# Reading the interface between a minibinder and a monooxygenase

The target is an antibiotic biosynthesis monooxygenase from Actinomycetes. Its binding site for this design combines a helix, several strand residues and neighboring loops.

Target sequence: MSTRRLIDFEVTSDEGAERVNEALVGVFEALAGQRPDGVRLAYWRVTGGRRFHALIELVDEGPNPLMDIPASRALPGLIGSCVDGGYPRPVTVELVGSYGFDV

Starting binder, 82 residues: MSEEEELLEIYKAVAPLQIPPRRGSEELWERLERYARIAKRILKERKERGDPEEKIERAEEVRDMVAFAMMMTPDPEEEEEQ

Predicted starting complex, target first:
């Protein structure tokens, strides 16, 4: 089984947005290289903006595979440092449907 | 309580959350948010004092560990209608 969560956040500066963007690129490069099971991750950035949205899906059993990837361990702390109020509380969601995302 | 004792307490409390609970709670989230504030304060103070890099990195590690736990922790349950 897995749990699917959405988070939304807005960083406080353009510089913060670029730092988060660079960190995200690093995380996804590591994921592509290591191809861990038990995680589905997607981040969106409002075009040219400071607002981000993410879908995080993690298996409920066993250790989180993101723990073995240094960039992914560091990402939440970076996000929290760039956002007023710190790391956002996620919202647990259910998938109602999807189409066309296997690109 | 010393900074090292605070960081150790947070580390011990957060380390078990590497396997996230199936349900979150407002109490758990308030605790995580408090830990995040403490770790952030200690990190800021160490940087401002010019503490050795090793001590700054230790506070940063705890801050990151708390945020990672928050990422994995389910949202607080929706209000029950009672």
């Amino acid at each position: 089984m897995s749990t699917r969560r959405l988070i939304d956040f807005e960083v406080t500066s353009d510089e913060g947005a670029e730092r988060v963007n660079e960190a995200l690129v690093g995380v996804f490069e590591a994921l592509a290289g290591q191809r861990p099971d038990g995680v589905r991750l997607a981040y969106w950035r409002v075009t040219g903006g400071r607002r981000f949205h993410a879908l995080i899906e993690l298996v409920d059993e066993g250790p989180n595979p993101l723990m073995d990837i240094p960039a992914s361990r560091a990402l939440p702390g970076l996000i929290g440092s760039c956002v007023d109020g710190g790391y956002p509380r996620p919202v647990t969601v259910e998938l109602v449907g999807s189409y066309g995302f296997d690109v | 309580m010393s900074e090292e004792e605070e960081l150790l307490e947070i580390y011990k409390a957060v380390a078990p959350l590497q396997i996230p609970p199936r349900r979150g709670s407002e109490e758990l989230w308030e605790r995580l948010e408090r830990y995040a504030r403490i770790a952030k304060r200690i990190l800021k103070e160490r940087k401002e004092r010019g503490d050795p890099e090793e001590k700054i990195e230790r506070a940063e590690e705890v801050r990151d560990m708390v945020a990672f736990a928050m990422m994995m922790t389910p949202d607080p349950e929706e209000e029950e209608e009672q």

The target offers nonpolar side chains at I56, L58, L66 and P76, an aromatic ring at Y87, positive charges at R5 and R89, and loop backbone around E61 and T92. All structures here are computed, and every effect on binding is an estimate that no experiment has checked. Each trial modifies the incumbent, the best design so far.

## The binder's tail and third helix

Problem: What does replacing P with D at position 76, in the binder's tail loop, do?

Solution: It is predicted to boost binding and joins the incumbent. The proline rested against target R89, whereas the aspartate has no lasting partner. Binder W29 gains contact with target P88, and binder E33 loses its salt bridge to target R89. These contacts do not clearly explain the gain.

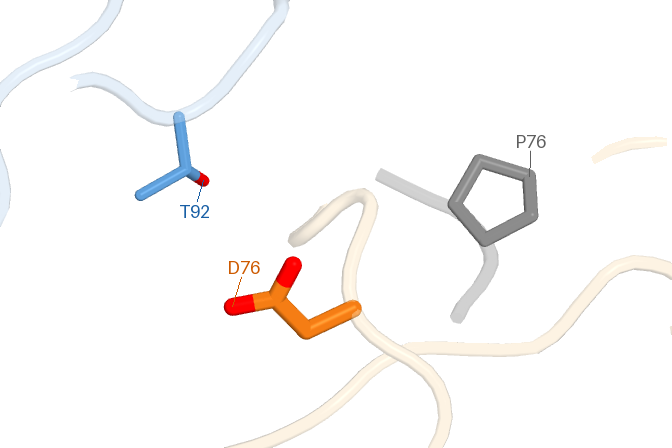
P to D at position 76 near target T92, with the old binder overlaid on the new pose, the old side chain gray, the new orange and the target blue. Each close-up shows one of several predicted models, with close polar atoms joined by dashes; the text follows the consensus of the predictions, so the two can differ.

Problem: How does M to I at position 71, in the third helix, fare?

Solution: Predicted affinity falls sharply. Methionine nestled against target I56, P76 and Y87; with isoleucine, the binder cannot be placed reliably. A shorter side chain that branches near the backbone may fit poorly here.

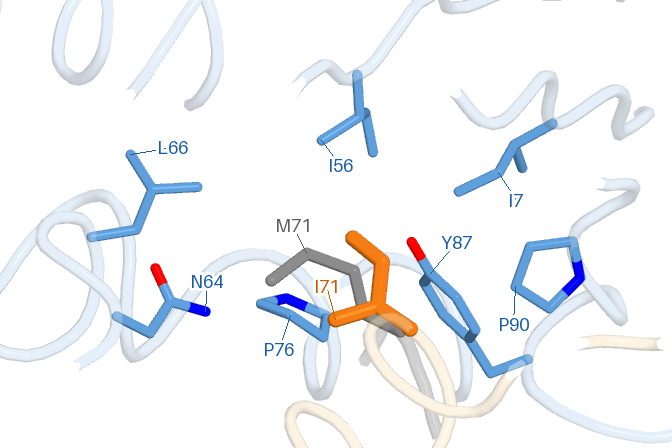
M to I at position 71, with target I56, P76 and Y87.

Problem: What about M to L at position 71?

Solution: This is predicted to diminish binding greatly. Leucine still meets target I56 and Y87 but misses target P76. Hydrophobicity alone seems insufficient without methionine's reach and flexibility.

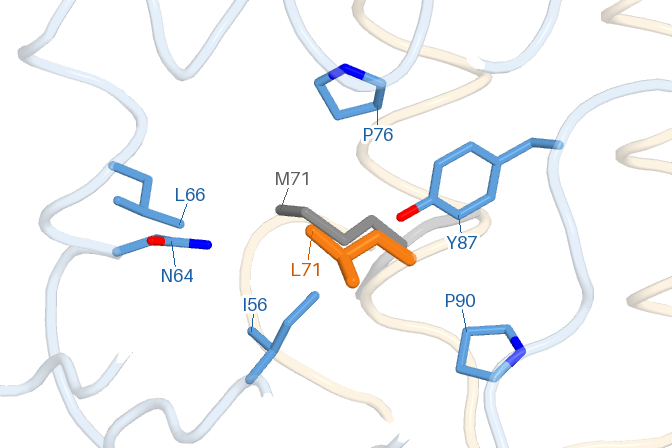
M to L at position 71, with target I56, P76 and Y87.

Problem: On the same helix, what follows from F to W at position 68?

Solution: Predicted affinity falls. Tryptophan keeps phenylalanine's contacts with target N64, L66, M67 and R73 but loses target P76. The larger ring finds no new partner and may sit less snugly.

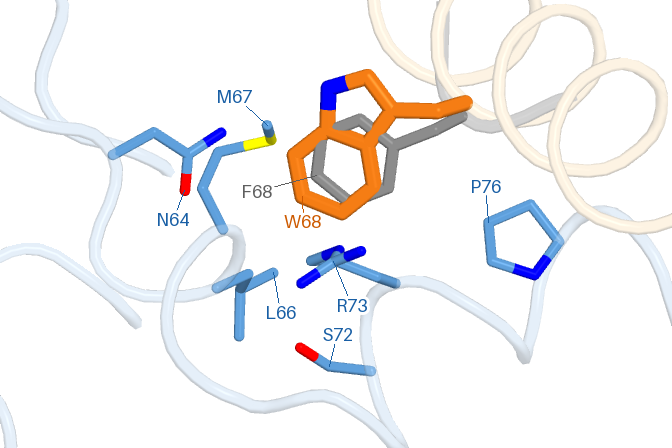
F to W at position 68, with target L66, M67, R73 and P76.

Problem: What is the effect of M to D at position 71?

Solution: Predicted affinity falls steeply. Aspartate touches target P76 and Y87, hydrogen-bonding to the latter, but gives up target I56. That bond probably cannot repay the cost of putting a charge in nonpolar surroundings.

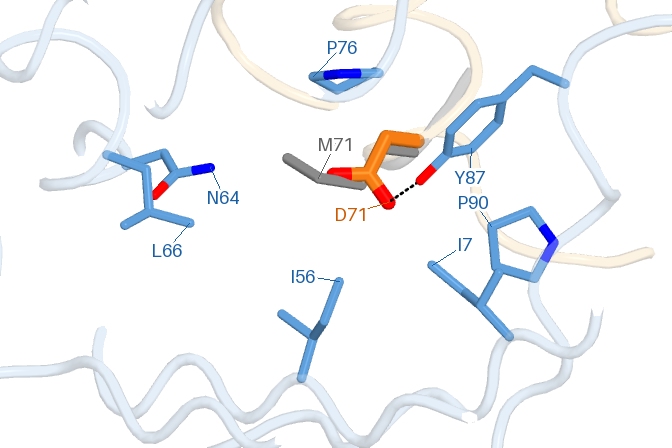
M to D at position 71, with target I56, P76 and Y87.

Problem: One residue back, how does M to F at position 70 compare?

Solution: The replacement is predicted to diminish binding severely. Methionine lay against target Y87, while the phenylalanine variant yields no trustworthy arrangement. A rigid ring may be harder to accommodate there.

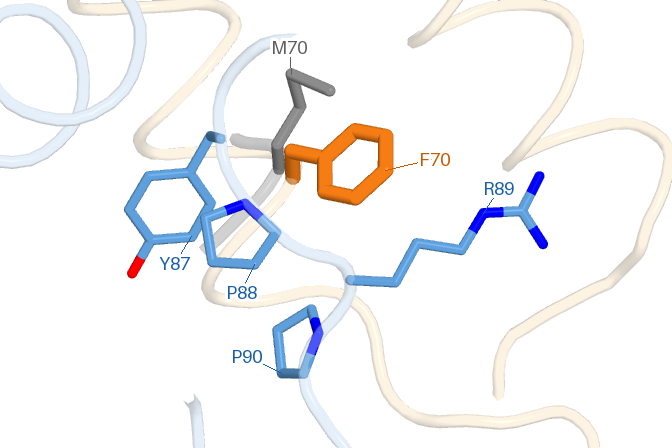
M to F at position 70, with target Y87 through P90.

Problem: What happens with A to Y at position 67, also in the third helix?

Solution: Predicted affinity falls a long way. Alanine touched target P76, and tyrosine adds target G77 and Y87. The extra contacts do not explain the loss, though the bulky ring may crowd the target's helix.

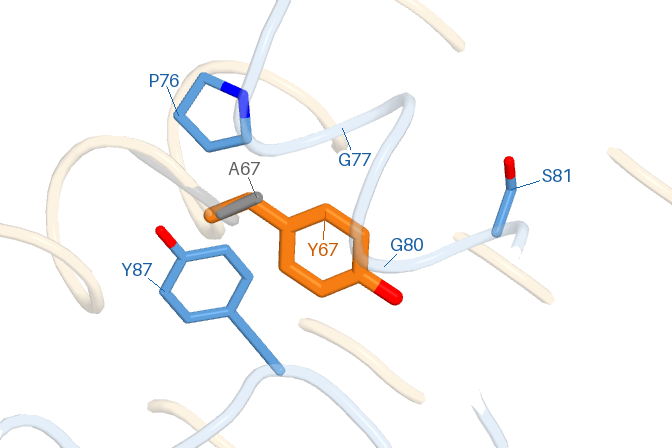
A to Y at position 67, with target P76, G77 and Y87.

## Around the target's arginines and helix

Problem: What comes of pairing E to S at position 26, in the second helix, with P to A at position 74, in the tail?

Solution: Predicted affinity rises, and both replacements carry forward. Serine gives up glutamate's salt bridge to target R89, while alanine settles against target R5, which proline only grazed. Backbone hydrogen bonds appear from binder G24, M71 and D75 to target R89, R5 and P90, respectively. The backbone may be seating better, but neither replacement can be credited alone.

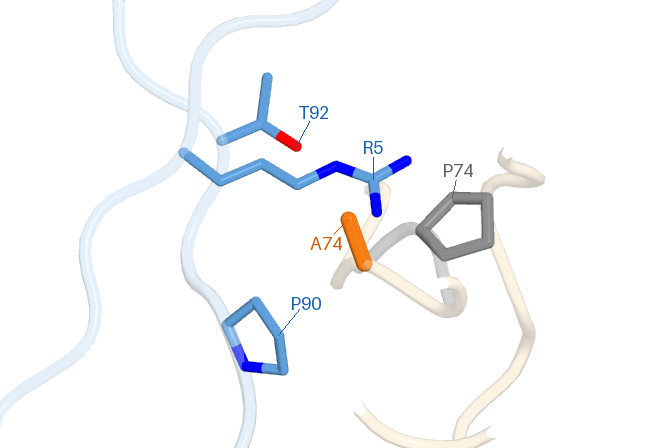
P to A at position 74, with target R5, P90 and T92.

Problem: How does A to Y at position 74 perform?

Solution: It is predicted to diminish binding. Tyrosine leaves target R5 for T3 and T92, and the backbone bonds from binder G24 to target R89 and binder D75 to target P90 disappear. Its bulk may displace the tail.

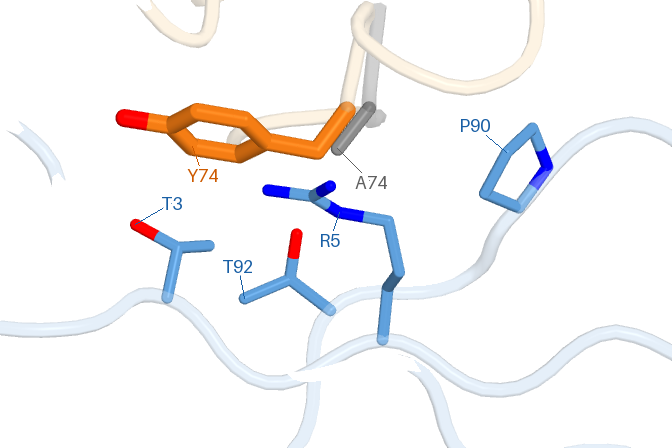
A to Y at position 74, with target T3, R5 and T92.

Problem: In the third helix, what do R to L at position 63 and D to S at position 64 do together?

Solution: Predicted affinity falls sharply. Both positions only skim the target's helix, before and after. Binder K40 gains contacts around target S81, but binder G24 loses its bond to target R89, and binder M71 and A74 lose interactions with target R5. The binder may have shifted, through either replacement or both.

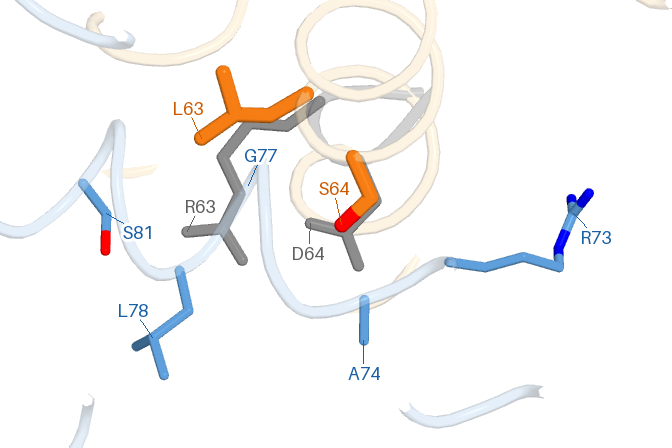
R to L at position 63 and D to S at position 64, with target R73, G77 and S81.

Problem: Where does M to N at position 71 lead?

Solution: Predicted affinity falls greatly. Asparagine hydrogen-bonds to target Y87 but loses target I56 and P76, along with the backbone bond to target R5. Even uncharged, a short polar side chain seems ill suited to this patch.

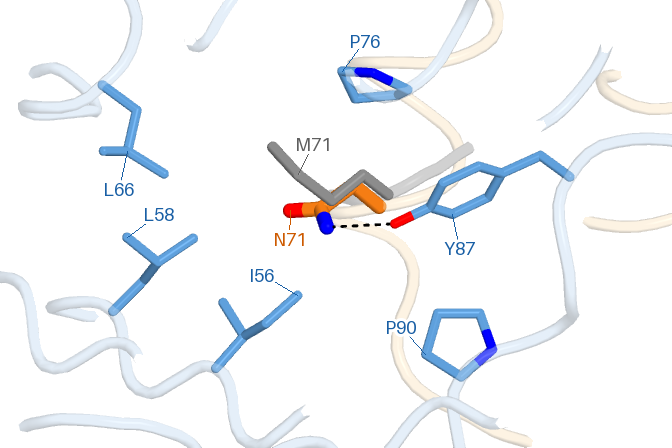
M to N at position 71, with target I56, P76 and Y87.

Problem: In the tail, what does A to E at position 74 bring?

Solution: Glutamate is predicted to diminish binding. It forms a salt bridge with target R5 and a hydrogen bond with target T3, but lies near the negative target D60. Binder G24, M71 and D75 lose backbone bonds. As with tyrosine, size may unsettle the tail, here with added repulsion.

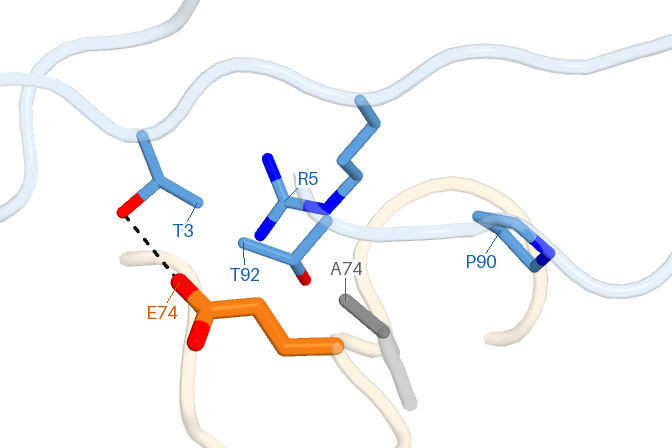
A to E at position 74, with target T3, R5 and P90.

Problem: How do S to Q at position 26 and R to A at position 63 fare together?

Solution: The pair is predicted to diminish binding greatly. Glutamine hydrogen-bonds to target R89, which serine only brushed, and alanine loses arginine's faint contact with the target's helix. Backbone bonds from binder G24 to target R89 and binder M71 to target R5 vanish. Those losses may matter, but the replacements' effects cannot be separated.

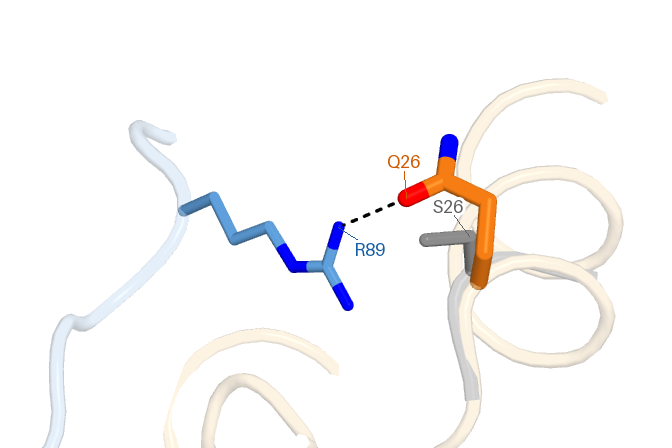
S to Q at position 26, with target R89.

Problem: What results from R to E at position 63 with M to L at position 72, both in the third helix?

Solution: Predicted affinity falls. Glutamate finds no steady partner, and leucine keeps the backbone bond to target R5 but loses methionine's packing against target L58 and N64. Binder G24 and M71 also lose their backbone bonds. Leucine's shorter reach may contribute, though this trial does not isolate it.

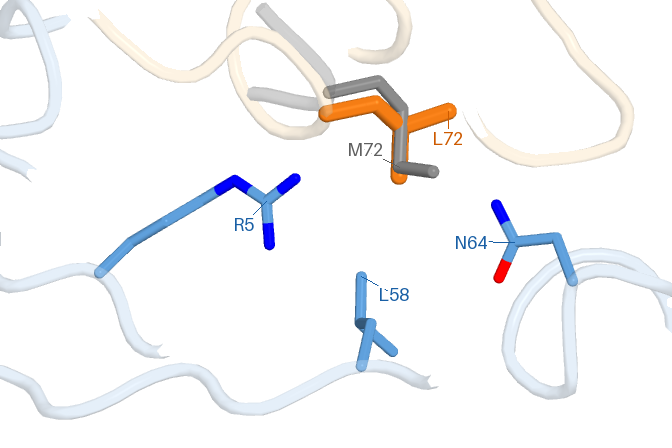
M to L at position 72, with target R5, L58 and N64.

## The target's loop from D60 to L66 and its neighbors

Problem: What does I to Y at position 19, in the loop after the binder's first helix, do?

Solution: Predicted affinity rises, making this the incumbent. Isoleucine had no persistent contact. Tyrosine hydrogen-bonds to the backbone of target V59, E61, G62 and P63 and lies against target P63, N64 and P65. Binder P20 and P21 also engage target D60 and V59, respectively, although contacts with target M67 lapse. A ring tipped with a hydroxyl plausibly suits a loop offering both prolines and exposed backbone.

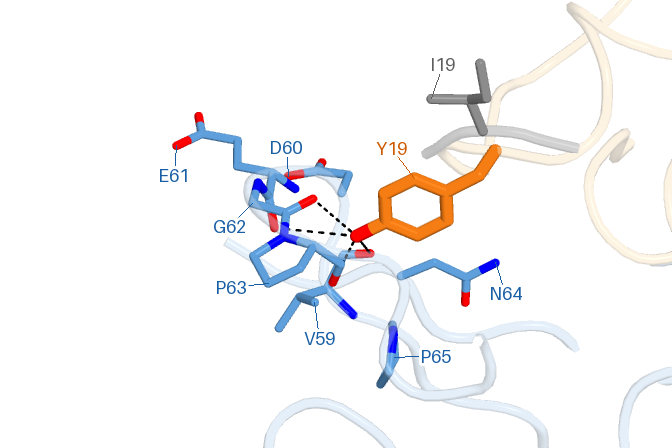
I to Y at position 19, with target V59 through P65.

Problem: In the third helix, how does M to W at position 72 compare?

Solution: It is predicted to diminish binding severely. The incumbent's methionine touches target L58; tryptophan adds target I56, N64 and L66 and a backbone bond to target R5. However, binder Y19 loses its bonds to target V59 and E61, suggesting that the large ring disturbs the tyrosine's seat.

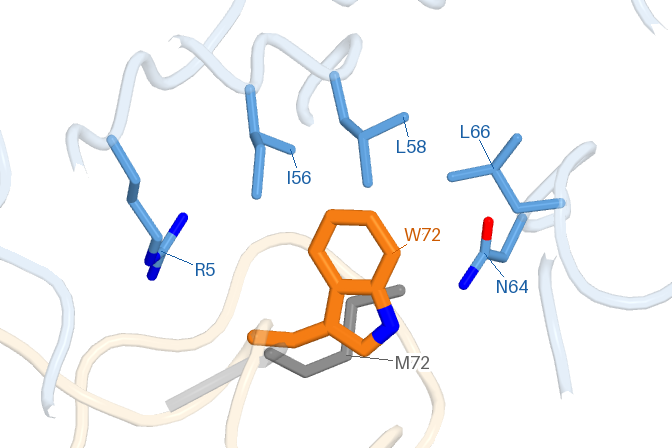
M to W at position 72, with target I56, L58, N64 and L66.

Problem: What follows from R to Q at position 22, in the loop after the first helix?

Solution: Predicted affinity falls steeply. Arginine made a backbone hydrogen bond to target R5, which glutamine scarcely reaches. Binder Y19 also loses bonds to target V59, E61 and G62, so arginine may help hold the binder's loop in shape.

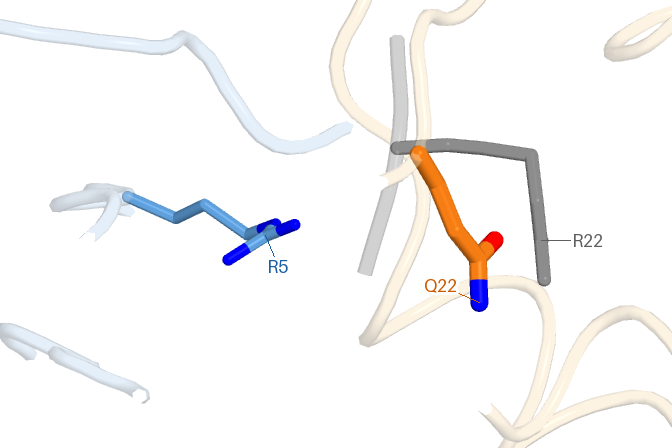
R to Q at position 22, with target R5.

Problem: What is the effect of F to Q at position 68, in the third helix?

Solution: This replacement is predicted to diminish binding. Phenylalanine pressed against target L66, R73 and P76, whereas glutamine only grazes target N64, R73 and P76. Together with the tryptophan result, this suggests a preference for a medium-sized nonpolar ring.

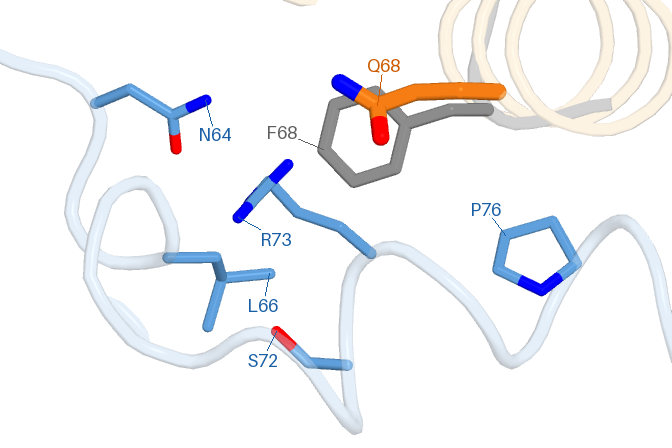
F to Q at position 68, with target L66, R73 and P76.

## The whole interface

The best design carries I to Y at position 19, E to S at position 26, P to A at position 74 and P to D at position 76. Its predicted affinity is far above the starting binder's, and its interface is modeled with confidence.

Final binder: MSEEEELLEIYKAVAPLQYPPRRGSSELWERLERYARIAKRILKERKERGDPEEKIERAEEVRDMVAFAMMMTADDEEEEEQ

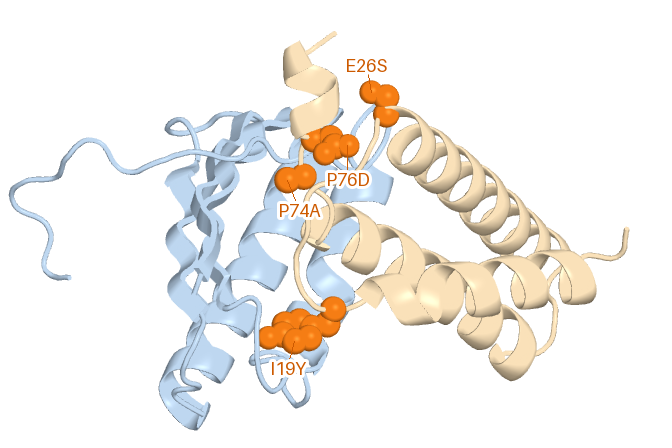
The final complex, with the target pale blue, the binder pale orange and side chains that differ from the start as orange spheres.

The predictions favor a nonpolar face on the binder's third helix: flexible methionine at 71 against target I56, P76 and Y87, methionines at 70 and 72, phenylalanine at 68 and small alanine at 67. Around it, they favor tyrosine at binder position 19 to engage the target's loop backbone, arginine at 22 and compact alanine at 74. Binder G24, W29 and D75 hold the target's stretch from P88 to T92, although none was itself varied.

The predictions argue against branched or short polar residues at binder position 71 and added bulk at 67, 68, 70, 72 or 74. They also suggest caution with binder R63, which was replaced only alongside other residues. New side-chain contacts appear to be a poor trade when they cost existing backbone hydrogen bonds.